The starting design is a 76-residue minibinder that rests its second and third helices against a von Willebrand factor A domain-containing protein 5A-like from Percomorphaceae, possibly a single domain of it.

Target sequence: MADECMEEEFSMPAKPKPQRDPLLELVSLQKASGCWELEPELAKTLSQTSQDLQDKRPSMANKEVWATIVALVWLHGLKADAKDEWELLVMKAATWLRSQNAAGLSECVEAANALLGCSVQKDALGL

Starting binder sequence: SEIRRLAREVGRLVRRLNPDDREFALKHMRTQRRQLFEMFENEGYSERRQRESIIMMLKIDIKMIKRMLRLAAEAQ

The binder's second helix runs past target Arg20, Leu24, Val27, Ser28 and Ala32. Its third helix covers target Leu24 and Leu88 and forms salt bridges with target Asp21, Asp84 and Glu85. All structures and binding effects here are computed, not measured, and may be mistaken. Changes are always to the binder, and each variant is compared with the reference, the best design so far.

The first variant combines Met39Arg, Ile60Val and Met64Glu. Met39 grazes target Met91 and Thr95, Ile60 packs against target Glu85 and Leu88, and Met64 against target Leu24. With these changes, binding is expected to decrease. No reliable pose emerges, and putting a charge against a leucine is one plausible cost.

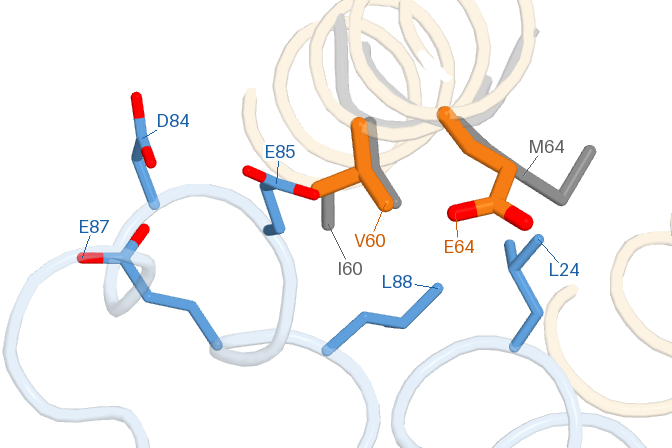
Ile60Val and Met64Glu, overlaid on the reference pose near target Leu24, Glu85 and Leu88, with old side chains gray, new ones orange and target residues blue. The close-ups each come from a single predicted structure, whose polar contacts are dashed; a bond that most other predictions lack is treated as absent in the text.

Next come Phe24Leu, Met39Phe and Arg67Ser. Phe24 lies against target Arg20, Leu24 and Ser28, Met39 skims target Met91 and Thr95, and Arg67 pairs with target Asp21 and Glu85. Predicted affinity is flagged as down. The pose is uncertain, but serine has neither the reach nor the charge for those salt bridges.

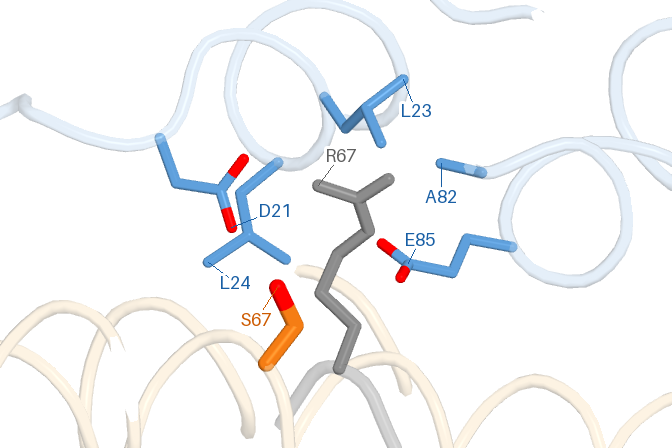
Arg67Ser beside target Asp21, Leu24 and Glu85.

Consider Phe24Leu with Met57Leu, which alters the ring over target Leu24 and a methionine touching target Leu88. The pair tends to worsen modelled binding and leaves the placement unsettled. Both changes stay hydrophobic, so shape may matter as well as greasiness.

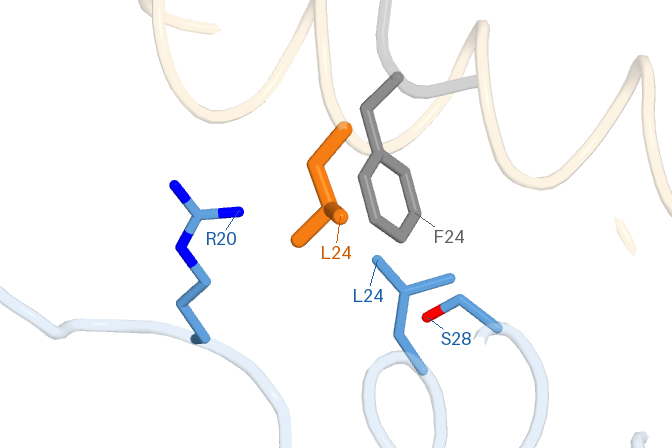
Phe24Leu beside target Arg20, Leu24 and Ser28.

Gln35Asp and Ile60Lys are evaluated together. Gln35 touches target Ala32 and hydrogen-bonds to target Lys92, while Ile60 sits on target Glu85 and Leu88. The changes hurt predicted binding, and no dependable pose results. Lysine may be a poor cover for Leu88, though the aspartate's share is unknown.

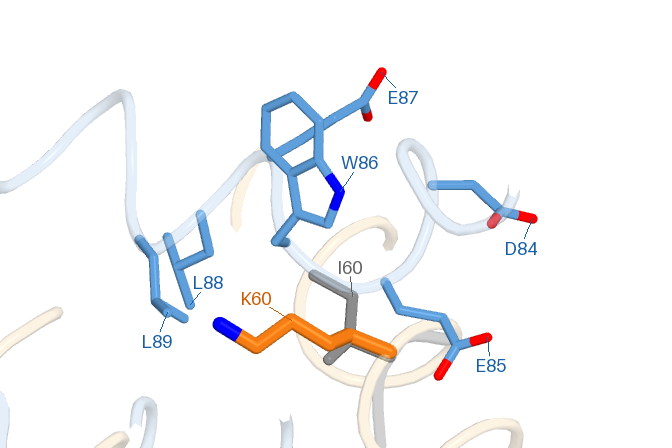
Ile60Lys, overlaid on the reference pose near target Glu85, Leu88 and Leu89.

Gln32Met, Ile60Leu and Arg67Lys replace two neighbors of target Leu88 and the arginine bridging target Asp21 and Glu85. Here the changes lower computed binding, with no convincing placement. Lysine keeps the charge but lacks arginine's broad guanidinium group, which may help it span two acids.

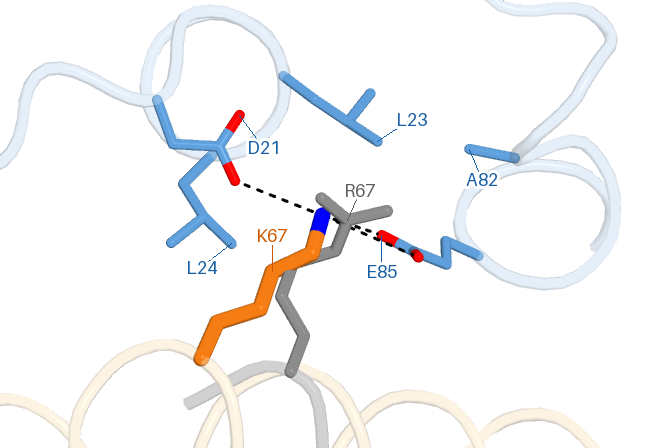
Arg67Lys beside target Asp21, Leu24 and Glu85.

Gln32Leu, Leu36Ile and Met57Phe all surround target Leu88. Gln32 and Met57 pack against it, and Leu36 brushes it and target Met91. Once they are made, binding is expected to fall. The pose is unresolved, so the cause is unclear, but added hydrophobicity is apparently not enough.

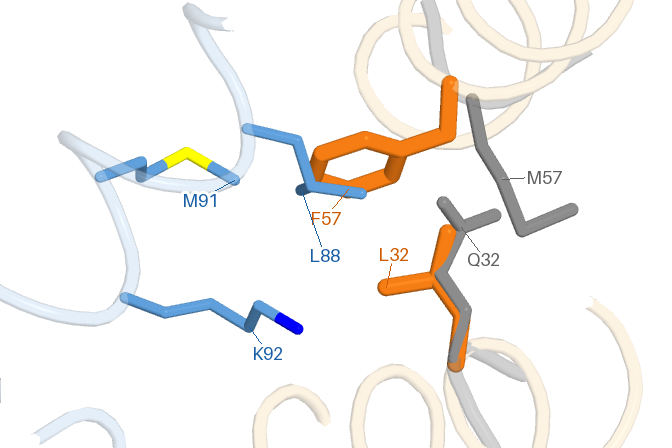
Gln32Leu and Met57Phe, overlaid on the reference pose near target Leu88, Met91 and Lys92.

The next variant carries Leu36Phe, Glu43Arg and Met64Lys. Leu36 lightly touches target Leu88 and Met91, Glu43 grazes target Thr95, and Met64 rests on target Leu24. The affinity prediction reads down, without a trustworthy pose. Both charges have now fared poorly at position 64, consistent with a nonpolar site, although neither is tested alone.

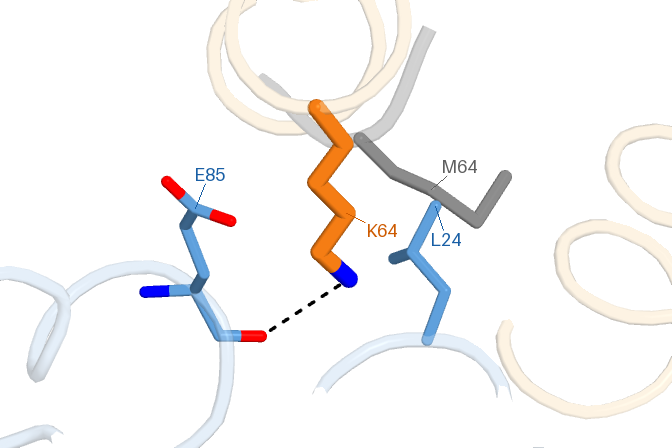
Met64Lys beside target Leu24 and Glu85.

Take Phe24Thr, Lys63Asn and Arg67Asn. Phe24 covers target Leu24, Lys63 pairs with target Asp84, and Arg67 with target Asp21 and Glu85. This set tends to weaken predicted binding, and the binder finds no clear seat. Losing a ring and two positive charges probably removes both packing and attraction to the acids.

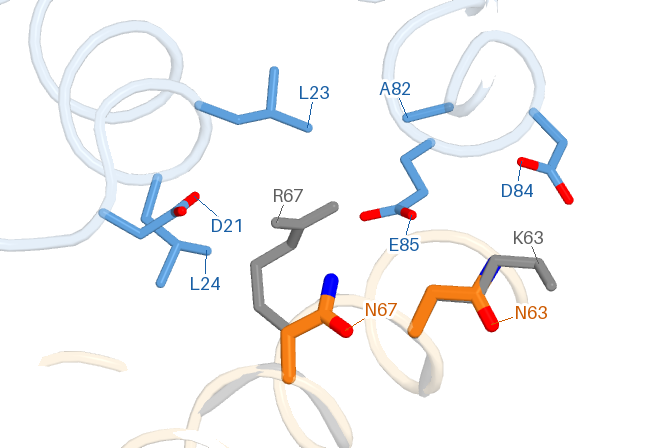
Arg67Asn and Lys63Asn, overlaid on the reference pose near target Asp21, Asp84 and Glu85.

His28Arg and Met68Asp replace side chains that lie on target Val27 and Leu24, respectively. On evaluation, they hurt modelled binding. The pose is in doubt, and both changes bring a full charge to a nonpolar surface, where shedding water is likely costly.

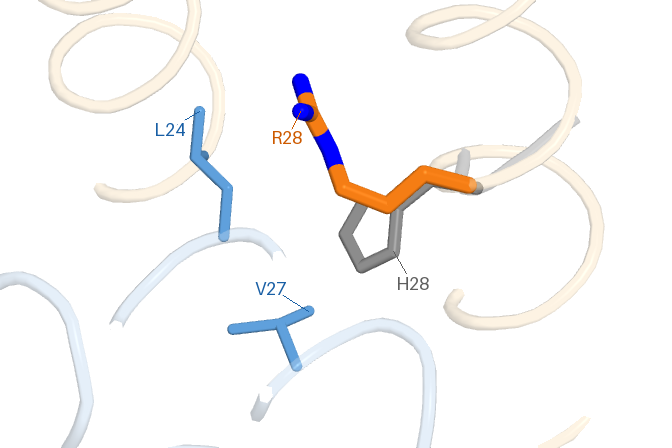
His28Arg, overlaid on the reference pose near target Leu24 and Val27.

Phe24Ile comes with Ser53Ala. Phe24 spans target Arg20, Leu24 and Ser28, whereas Ser53 has no lasting target contact. Here predicted binding drops, and no firm pose forms. Suspicion falls on the lost ring, though an indirect effect of Ser53Ala remains possible.

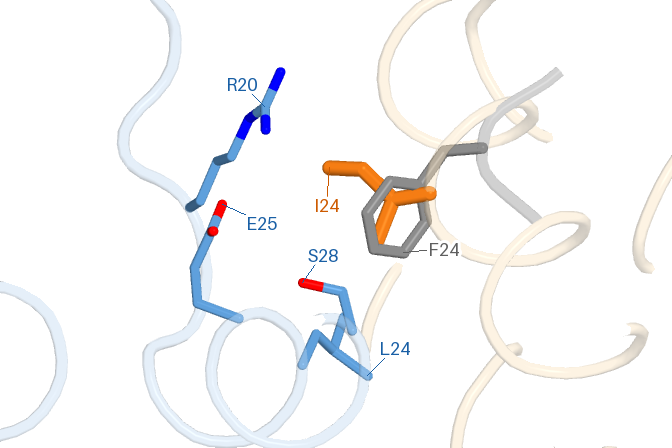
Phe24Ile beside target Arg20, Leu24, Glu25 and Ser28.

Ile60Leu, Met64Glu and Met68Asp alter one contact with target Glu85 and Leu88 and both methionines on target Leu24. With all three in place, binding is expected to decrease. The placement is unreliable, plausibly because the new acids face a leucine and lie near the target's own acids.

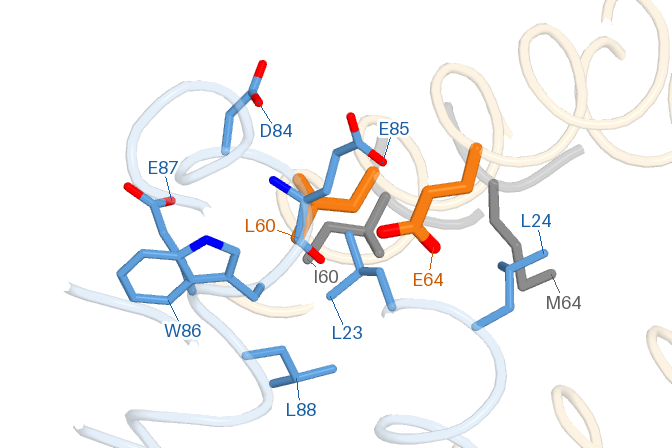
Ile60Leu and Met64Glu, overlaid on the reference pose near target Leu24, Glu85 and Leu88.

Phe24Ala and Leu36Tyr change the ring on target Arg20, Leu24 and Ser28 and a leucine at the edge of target Leu88 and Met91. Computed affinity is marked down, with no settled pose. Alanine probably leaves a gap that a ring added elsewhere cannot fill.

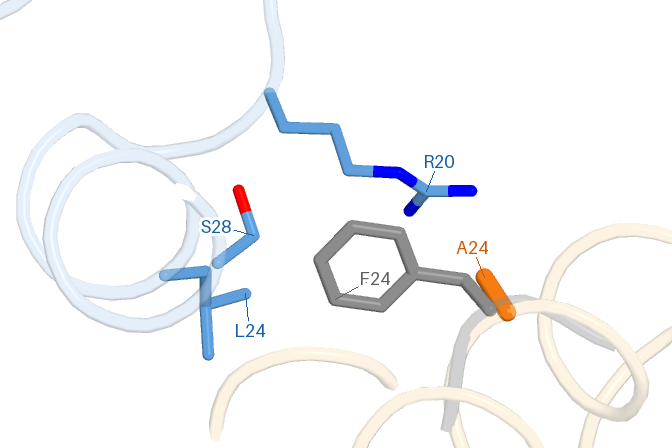
Phe24Ala, overlaid on the reference pose near target Arg20, Leu24 and Ser28.

Consider Phe24Asp with Glu43Tyr, involving that same ring and a faint contact with target Thr95. The combination tends to worsen predicted binding and yields no credible pose. Aspartate could in principle pair with target Arg20, but it offers little surface for target Leu24.

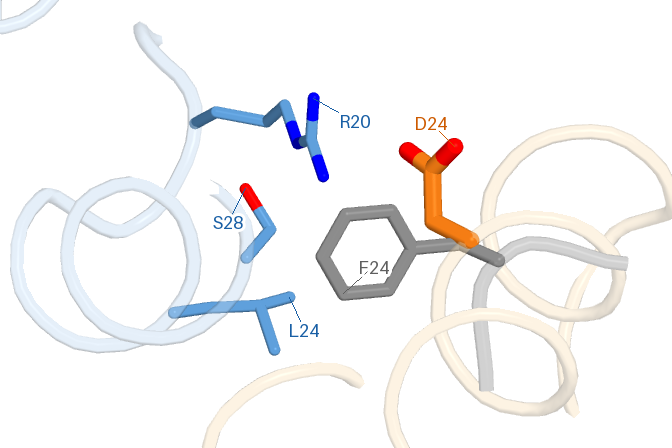
Phe24Asp beside target Arg20, Leu24 and Ser28.

Gln32Lys and Gln35Thr are assessed next. Gln32 touches target Leu88, and Gln35 reaches target Ala32 and Lys92. They hurt computed binding, leaving the pose undetermined. The added lysine might be repelled by target Lys31 and Lys92, and threonine has less reach than glutamine.

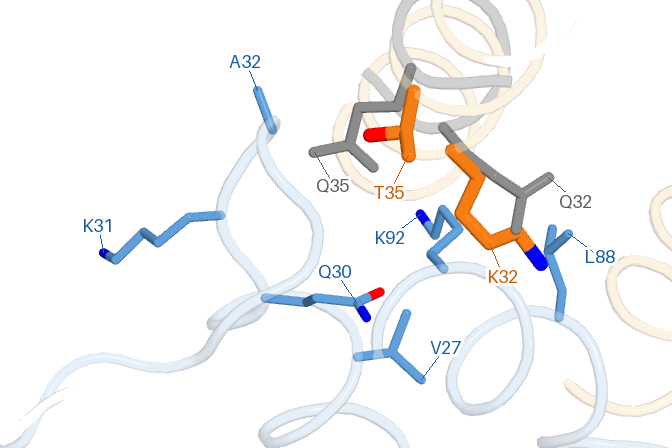
Gln35Thr and Gln32Lys, overlaid on the reference pose near target Lys31, Ala32, Leu88 and Lys92.

His28Val and Ile60Met replace the histidine on target Val27 and the isoleucine on target Glu85 and Leu88. Here the changes raise predicted binding greatly, and both are carried into a new reference. Val28 touches target Ser28, while Met60 lies against target Leu88 and Leu89. A flexible methionine may settle well over the leucine pair, but the two changes cannot be credited separately.

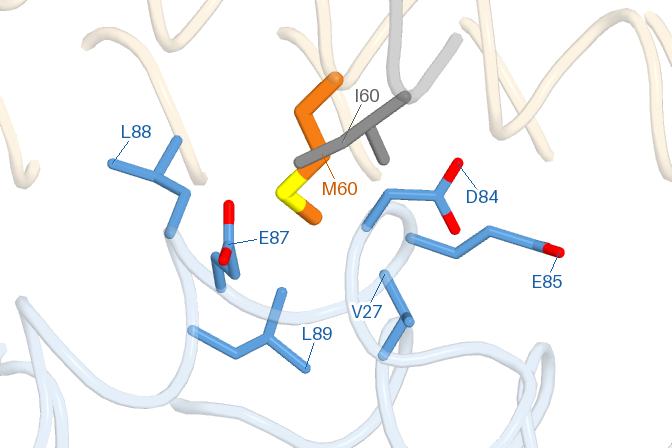
Ile60Met beside target Val27, Glu85, Leu88 and Leu89.

On this reference, Phe24Asp is paired with Glu38Ser. Phe24 still contacts target Arg20, Leu24 and Ser28, and Glu38 only skims target Ala32. Once both are made, binding is expected to decrease sharply. No stable placement is found, again suggesting that the ring matters.

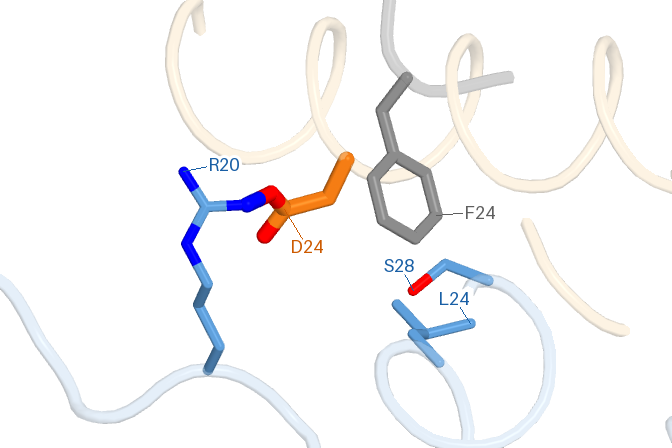
Phe24Asp against target Arg20, Leu24 and Ser28.

Val28His and Met60Ile restore two starting residues, and Gln35Glu joins them. In the reference, Val28 touches target Ser28, Gln35 target Ala32 and Lys92, and Met60 target Leu88 and Leu89. Predicted affinity is flagged as far up, and this variant becomes the reference.

The pose shifts. Glu35 forms a salt bridge with target Lys31 and a hydrogen bond to the backbone of target Ala32. His28 covers target Val27 and Ser28, and Ile60 meets target Leu88, Leu89 and Lys92. Binder Gln32 gains a hydrogen bond to the backbone of target Gln30, while Leu36 and Met39 settle on target Ala32. Packing is lost between Met39 and target Lys92, Glu43 and target Thr95, and Lys63 and target Asp84.

This variant differs from the start only by Gln35Glu, which isolates that change as the source of the gain over the start. Glutamate likely anchors the second helix to the target's loop. The earlier aspartate here may have been too short, or been masked by Ile60Lys.

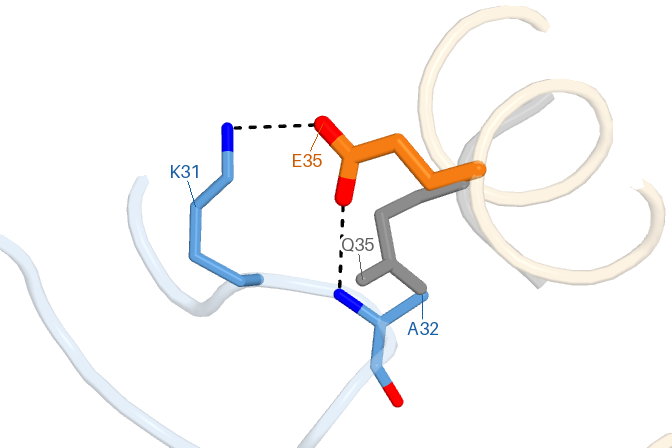
Gln35Glu beside target Lys31 and Ala32, with the previous binder overlaid on the new pose.

Take Leu36Val, Arg70Thr and Leu71Ile. Leu36 rests on target Ala32, Arg70 pairs with target Glu85, and Leu71 touches target Asp21. Together they leave modelled binding about level, so the reference stays. Val36 only grazes Ala32, Thr70 makes no lasting contact, and Ile71 still meets Asp21. The lost salt bridge may matter little because Arg67 also engages Glu85 in the reference.

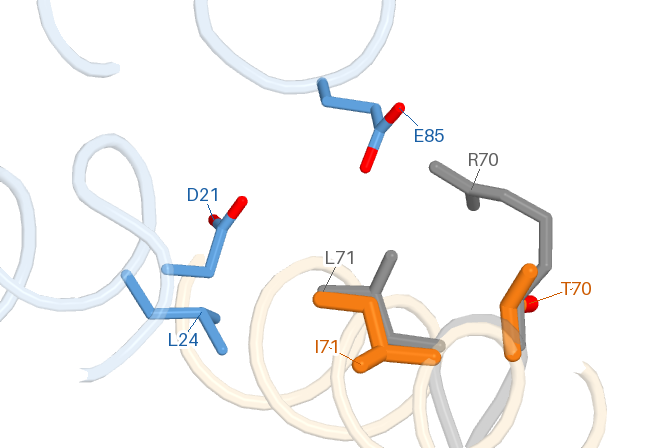
Leu71Ile and Arg70Thr beside target Asp21, Leu24 and Glu85.

His28Tyr and Ile60Phe enlarge the side chains on target Val27 and Ser28 and on target Leu88, Leu89 and Lys92. On evaluation, they hurt predicted binding and are not kept. Tyr28 retains the histidine's partners, while Phe60 trades Lys92 for Val27. Met64 gains target Glu85, but Leu36 loses target Ala32 and Met56 loses target Lys92. The extra bulk may nudge the helices out of their seat.

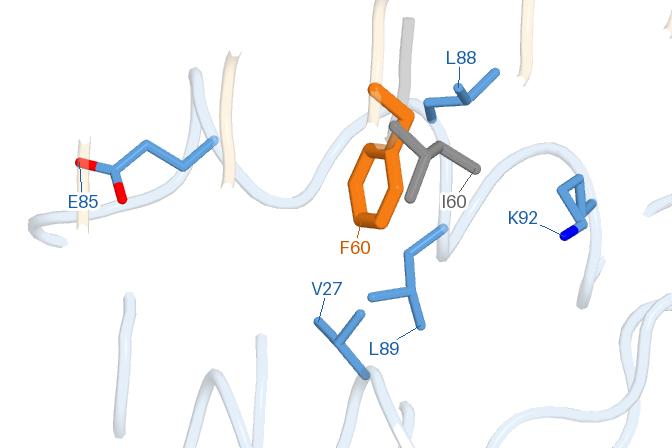
Ile60Phe beside target Val27, Leu88, Leu89 and Lys92.

The best design overall is the starting binder with Gln35Glu alone. It is predicted to bind far better than the start, with a confidently modelled interface.

Final binder sequence: SEIRRLAREVGRLVRRLNPDDREFALKHMRTQRRELFEMFENEGYSERRQRESIIMMLKIDIKMIKRMLRLAAEAQ

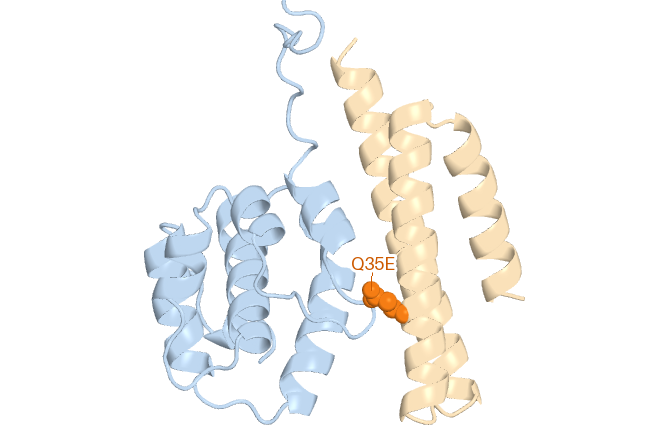
The final complex, with the target pale blue, the binder pale orange and the side chain that differs from the start as orange spheres.

For this target, the predictions most clearly favor glutamate at binder position 35, reaching target Lys31 and the backbone of target Ala32. They also favor nonpolar cover for the target's leucines: Phe24, Met64 and Met68 on target Leu24, and a medium-sized aliphatic residue at position 60 on target Leu88 and Leu89. Isoleucine there and histidine at 28 suit the best pose, although methionine and valine together also do well.

Around this core, the favored design has Arg67 bridging target Asp21 and Glu85, and binder Asp21, whose role is untested, pairing with target Arg20. Positions 36, 70 and 71 appear more forgiving. The predictions disfavor replacing the ring at 24 with smaller residues, placing charges at 60, 64 or 68, giving up Arg67, and putting large aromatics at both 28 and 60. These cautions all come from combined changes, so they are less certain than the preference for Glu35.